Target, a leucine-rich repeat protein from Holdemanella: MEICVYYEKINEDSIRIKRVYASTPTIEIPEFIDGYIVREIGNYCFSKKEVDLSNSVLSHEIPSSYYECSGIDVECVKLSKTVTKLGDYAFYNCRKLKEIFLPSSLICIGSDVFMNCLRLNHIYYDCSIFCVTILKQILTQITWDIEVDFIDGSIFYPEYNGGYDEVGRPISLP

Starting design, a 66-residue minibinder: MKKDGKPNPYDKLTEDQRQEILEFLEERLKSLKKKIKETGSKKLIRRLKNLAKITKKQIKQVKEYL

Folding the sequences together gives this model.
Amino acid sequence: MEICVYYEKINEDSIRIKRVYASTPTIEIPEFIDGYIVREIGNYCFSKKEVDLSNSVLSHEIPSSYYECSGIDVECVKLSKTVTKLGDYAFYNCRKLKEIFLPSSLICIGSDVFMNCLRLNHIYYDCSIFCVTILKQILTQITWDIEVDFIDGSIFYPEYNGGYDEVGRPISLP
Amino acid sequence: MKKDGKPNPYDKLTEDQRQEILEFLEERLKSLKKKIKETGSKKLIRRLKNLAKITKKQIKQVKEYL
Repeated sequence: MEICVYYEKINEDSIRIKRVYASTPTIEIPEFIDGYIVREIGNYCFSKKEVDLSNSVLSHEIPSSYYECSGIDVECVKLSKTVTKLGDYAFYNCRKLKEIFLPSSLICIGSDVFMNCLRLNHIYYDCSIFCVTILKQILTQITWDIEVDFIDGSIFYPEYNGGYDEVGRPISLP
Repeated sequence: MKKDGKPNPYDKLTEDQRQEILEFLEERLKSLKKKIKETGSKKLIRRLKNLAKITKKQIKQVKEYL
């Protein structure tokens, strides 16, 4: 498994990731962890800021070669096509984060998610669904010259054979 | 394509989507200019002016496709 996470359940079948551990600074968020759909990236998830883990589940024992993916230990993040929400300050002070990949399933972006991401110069956004609404939110997060690149989700996110709900979020696998 | 040969990111949007983004950005710029006039703090004014500059750049990019 490429990552180990602390997570909490948001409902019967979905989770919010609270912390990520891996052996590389390039992070790919999977669609499922422990059979639950990954729906949300929690507040401060990739920040050095302390996060309350008291109600969290650890997906598996953290390998000794893994480290907390926070702050300067994160350079690239690809969110899965199941993620609908970025929490407040999710990437706060990720000073080495260079690029991030945002799926078309996003319906909410929290406050100051890219604050102090001083090396962030590319946001790759799949604009196939809800593009205009989320694009507005992305544009308000930009406080210096960052390129927003619109990508074709069908090429970048290979075939997703589940469905979409009424607001365009990916739902169950067949 | 653009004058400088670089793709403009907004060319993947429909005309209606580009117009909606333009209207949003123009309203945001108007709001920022109003806040600049109403604020007495030099530090906040500087921050607001920087945001207005970025918003103007975004407007310019969208208009290249209208």

The target site combines a helical face (C131, V132, L135, K136, L139, T140), strands that include D149 to D152, and loop residues such as C127 and I142 to E147. The binder meets it with an N-terminal loop and two helices. All structures and binding effects here come from computed models of the interface, not from measurements.

## Mutant 1: P9K/L13E/Q58M

In the binder, loop residue P9 rests on target F150, L13 grazes C127, C131 and L135, and Q58 in helix 2 packs against L139. What does P9K/L13E/Q58M do?

Prediction: The modelled interaction gets weaker, with no reliable pose. New charges beside nonpolar target residues may be costly, but no single mutation can be blamed.

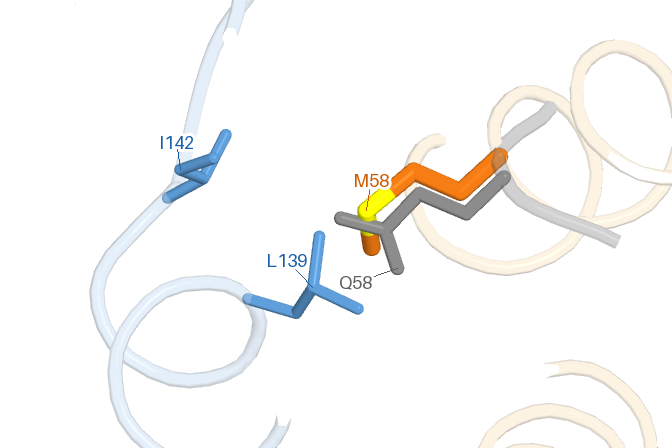
Q58M overlaid on the earlier pose near target L139 and I142, with the old side chain gray, the new one orange and target residues blue. Dashes in these pictures mark polar contacts in a single prediction; a bond that most other predictions lack is treated as absent in the text.

## Mutant 2: L13V

Binder L13 only brushes target C127, C131 and L135. How does the shorter L13V fare?

Prediction: It scores below the baseline, and its placement is uncertain. Leucine's reach may matter more than its light contacts suggest.

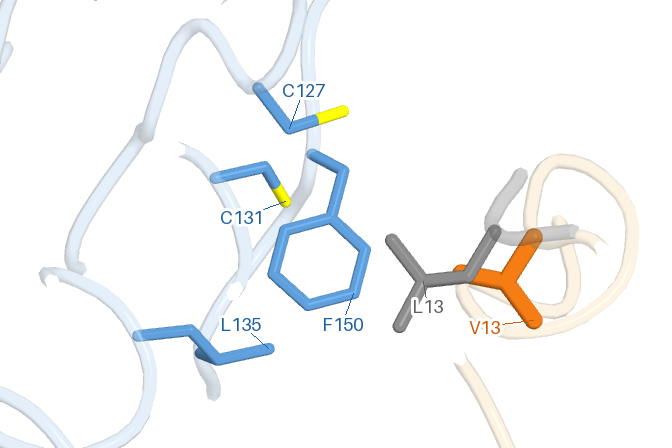
L13V overlaid near target C127, C131, L135 and F150.

## Mutant 3: Q17E

Q17, in the binder's first helix, lies against target V132. What follows from adding a charge with Q17E?

Prediction: Binding is predicted to weaken. No dependable pose emerges, and the contacts do not explain the loss.

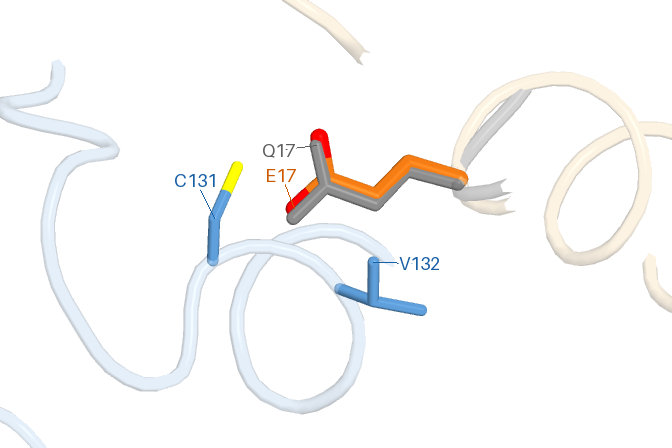
Q17E overlaid near target C131 and V132.

## Mutant 4: D4G/Q19I/L66F

Binder D4 and L66 lie in loops and Q19 in helix 1, none in steady contact with the target. Does D4G/Q19I/L66F matter?

Prediction: This is a predicted loss, with no settled pose. Any effect is presumably indirect, perhaps through the binder's own shape.

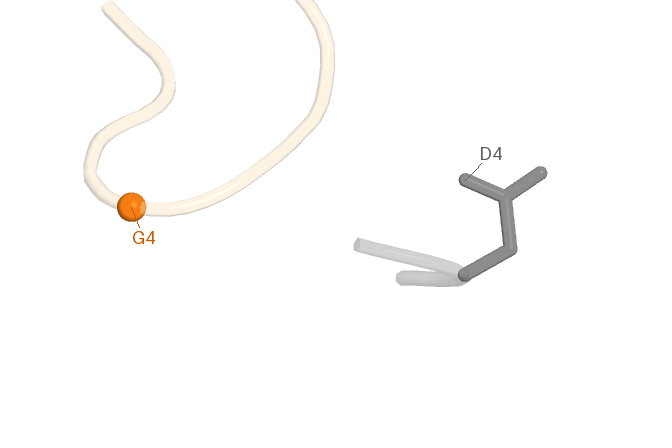
D4G overlaid on the earlier pose, with no target residue near enough to draw.

## Mutant 5: K12I/L13G/Q58Y

Binder K12 skims target C127 and D152, L13 skims the patch around C131, and Q58 meets L139. What about K12I/L13G/Q58Y?

Prediction: The mutant is predicted to bind worse and cannot be placed reliably. Losing the leucine may contribute, as with L13V, though the other mutations could too.

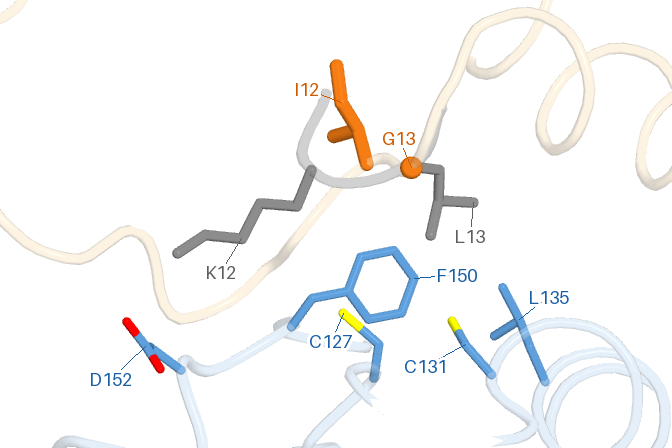
K12I and L13G overlaid near target C127, C131, L135, F150 and D152.

## Mutant 6: I21Q

From helix 1, binder I21 packs against target V132, L135 and K136. How does the polar I21Q compare?

Prediction: It scores below the baseline, without a trustworthy pose. An amide is probably a poor partner for this largely nonpolar surface.

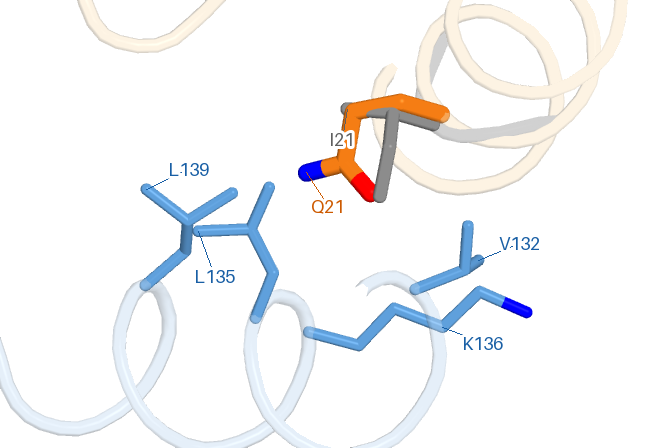
I21Q overlaid near target V132, L135, K136 and L139.

## Mutant 7: Y10W/K12A/F24S

Binder Y10 leans on target F150, K12 grazes C127 and D152, and F24 in helix 1 covers K136 and T140. What does Y10W/K12A/F24S bring?

Prediction: The modelled interaction weakens and the pose is unresolved. Losing the broad F24 ring is a plausible cause, but is not tested alone here.

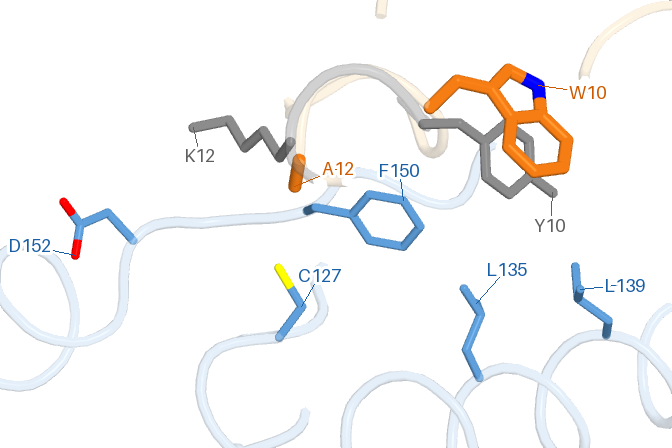
K12A and Y10W overlaid near target C127, L135, L139, F150 and D152.

## Mutant 8: Q58E

Binder Q58 sits against target L139. What happens when Q58E turns its amide into a carboxylate?

Prediction: The mutation is predicted to weaken binding, leaving no clear pose. The neutral amide may suit this spot better, since glutamate cannot donate a hydrogen bond.

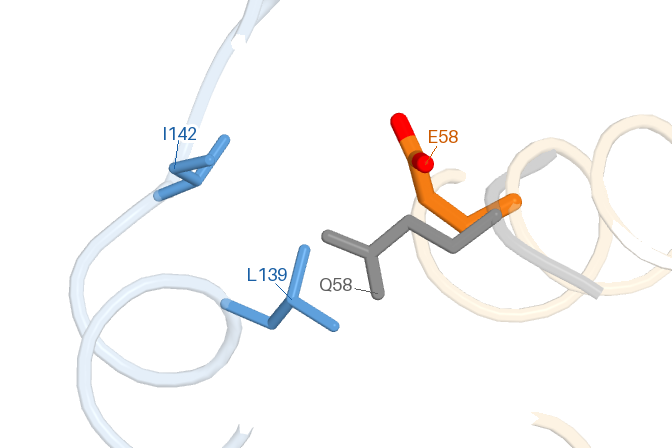
Q58E overlaid near target L139 and I142.

## Mutant 9: K53R

K53, in the binder's second helix, has no lasting target contact. Does K53R change anything?

Prediction: It is a predicted gain, and K53R joins the baseline. R53 forms a salt bridge with target E147, while binder Y10 loses its packing on F150. Arginine's longer reach and broad charged group probably suit this acidic loop.

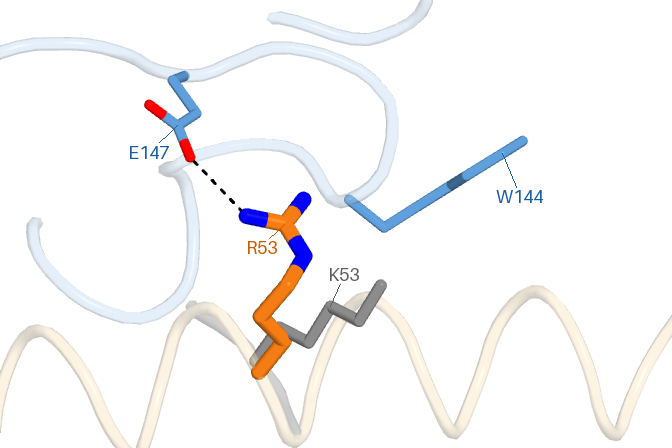
K53R near target W144 and E147, with the old binder laid onto the new pose.

## Mutant 10: F24E

Binder F24 lies across target K136 and T140. How does F24E, an acid beside that lysine, perform?

Prediction: It scores far below the baseline, with no credible pose. Any attraction to K136 apparently cannot replace the ring's packing.

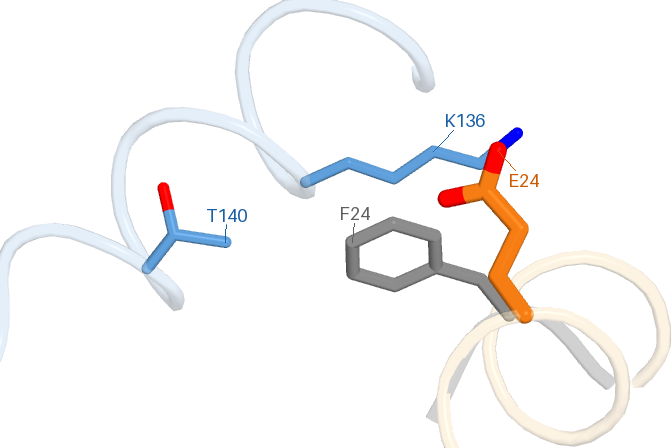
F24E overlaid near target K136 and T140.

## Mutant 11: K6R/N8S/I54V

In the binder's loop, K6 forms a salt bridge with target D149 and N8 brushes F150 and D152. In helix 2, I54 packs against I142 and W144. What is the effect of K6R/N8S/I54V?

Prediction: The modelled interaction gets much stronger, and all three mutations are carried forward. R6 keeps the salt bridge and adds packing on target I151, S8 remains a light contact, and V54 touches only I142. Binder L51 also leaves W144, and R53 switches from E147 to D145. Helix 2 may settle differently against the target loop, but the credit cannot be divided among the mutations.

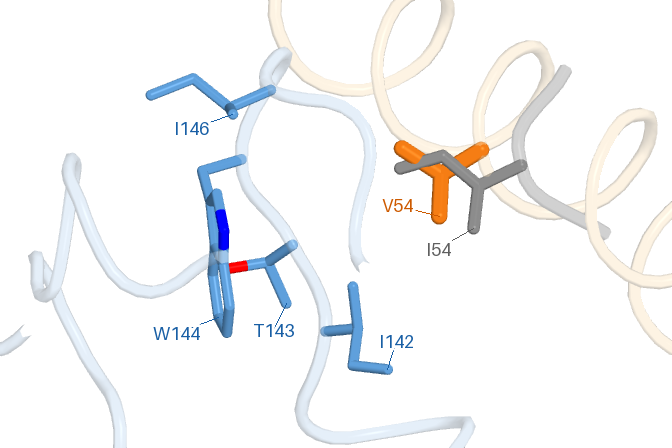
I54V near target I142, T143, W144 and I146.

## Mutant 12: L13A/L25A/R47L

Binder L13 now packs on target C131, L25 in helix 1 meets L139, and R47 in helix 2 has no steady partner. Where does L13A/L25A/R47L land?

Prediction: It is predicted to bind far worse, and its position is uncertain. Trimming both leucines probably removes useful nonpolar packing, though R47L may contribute.

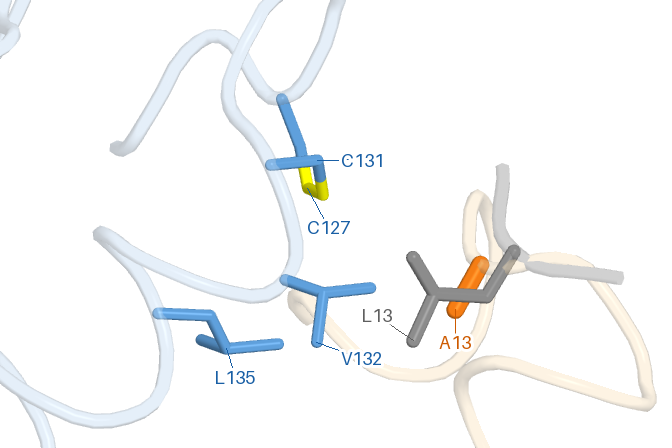
L13A overlaid near target C127, C131, V132 and L135.

## Mutant 13: P9V

In the current baseline, binder P9 contacts target C127, F150, I151 and D152. What does P9V do?

Prediction: It is predicted to strengthen binding and enters the baseline. V9 packs against C127, L135, F150 and I151, and its backbone hydrogen-bonds to that of F150. Binder S8 also bonds to the F150 backbone and Q61 to E147, while P7 loses packing on D152 and Y10 on L135. Unlike proline, valine has a backbone NH, which probably helps the loop pair with the target strand. Lysine has one too, but the earlier P9K added a charge and came with other mutations.

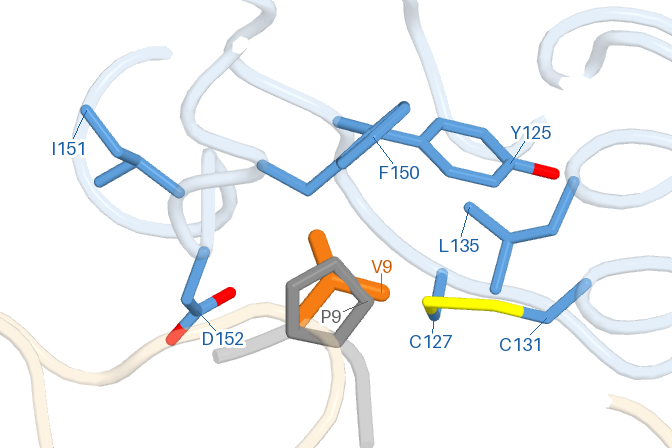
P9V near target C127, L135, F150, I151 and D152.

## Mutant 14: F24K

Binder F24 still covers target K136 and T140. How does a positive charge fare in F24K?

Prediction: The result is a large predicted loss, with no reliable pose. Since either charge is costly here, the missing ring is the likeliest shared cause.

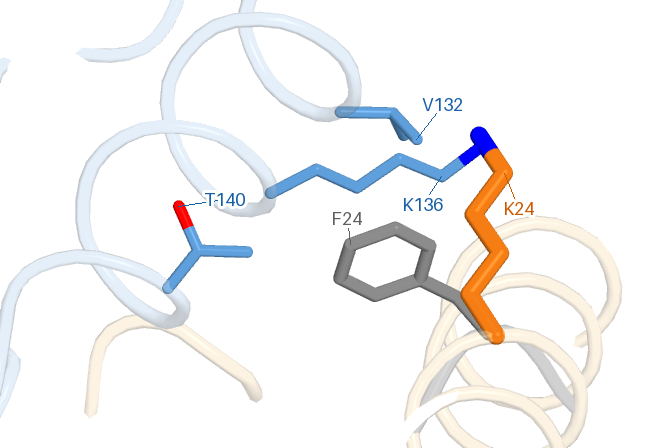
F24K overlaid near target V132, K136 and T140.

## Mutant 15: Q58I

Binder Q58 now both packs on target L139 and hydrogen-bonds to its backbone. What comes of the nonpolar Q58I?

Prediction: The mutant scores below the baseline. I58 packs against L139 and I142, but the hydrogen bond is gone, and binder L13 loses contact with C131. The added packing apparently does not make up for these losses, which fits Q58E in pointing to the amide.

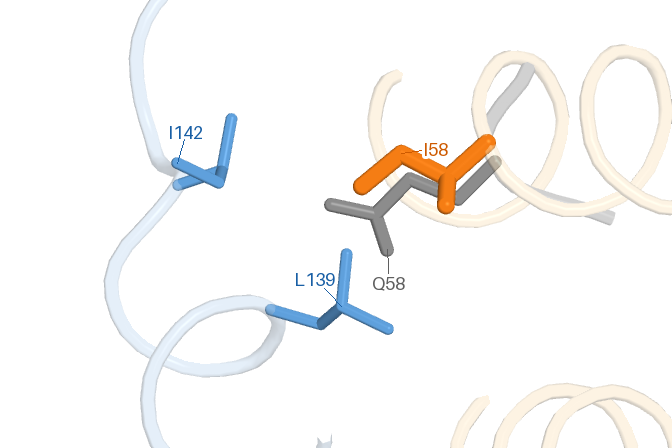
Q58I near target L139 and I142.

## Mutant 16: Q17E

Binder Q17 still rests on target V132. What does Q17E do in the current baseline?

Prediction: Modelled binding is essentially unchanged, and Q17 stays. E17 keeps the V132 contact, while binder K12 gains packing on C127 and R53 on D145. The same mutation was a predicted loss earlier, so its cost seems to depend on the rest of the interface.

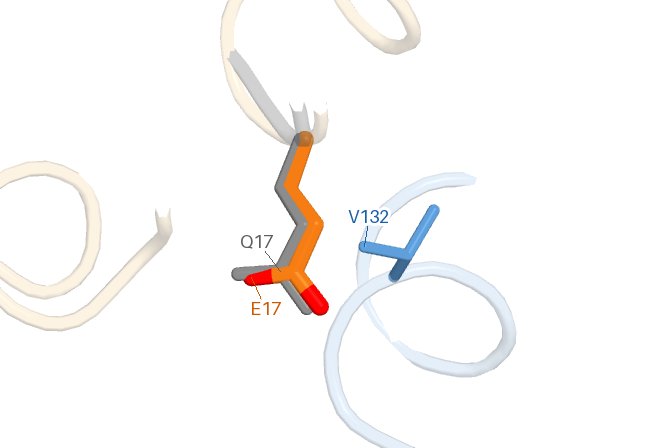
Q17E beside target V132.

## What the predictions favor

The best design carries K6R/N8S/P9V/K53R/I54V. It is predicted to bind far better than the start, with a confidently modelled interface.

Final sequence: MKKDGRPSVYDKLTEDQRQEILEFLEERLKSLKKKIKETGSKKLIRRLKNLARVTKKQIKQVKEYL

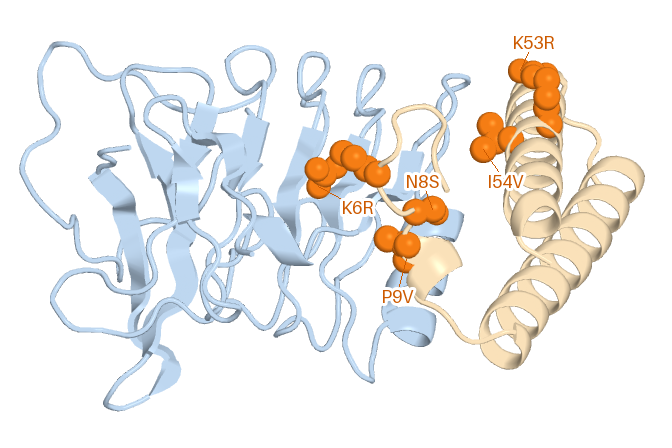
The final complex, with the target pale blue, the binder pale orange and side chains that differ from the start as orange spheres.

Along the target strand, the predictions favor a binder loop that pairs backbone to backbone, as P7 does with D152 and V9 with F150. Position 9 suits a compact nonpolar residue with a free NH. Nearby, binder K2 and K12 form salt bridges with D149 and D152.

On the target's helical face, they favor nonpolar packing from binder L13, I21, the F24 ring and probably L25, with E20 pairing with K136. Position 58 suits glutamine, which both packs on L139 and bonds to its backbone. The target's acidic loop suits arginine at binder position 53, which joins K57 at D145, while V54 rests on I142.

The changes to avoid, by these predictions, are shortening L13, making I21 polar, replacing Q58 with an acid or a purely nonpolar side chain, and above all exchanging F24 for a charged residue.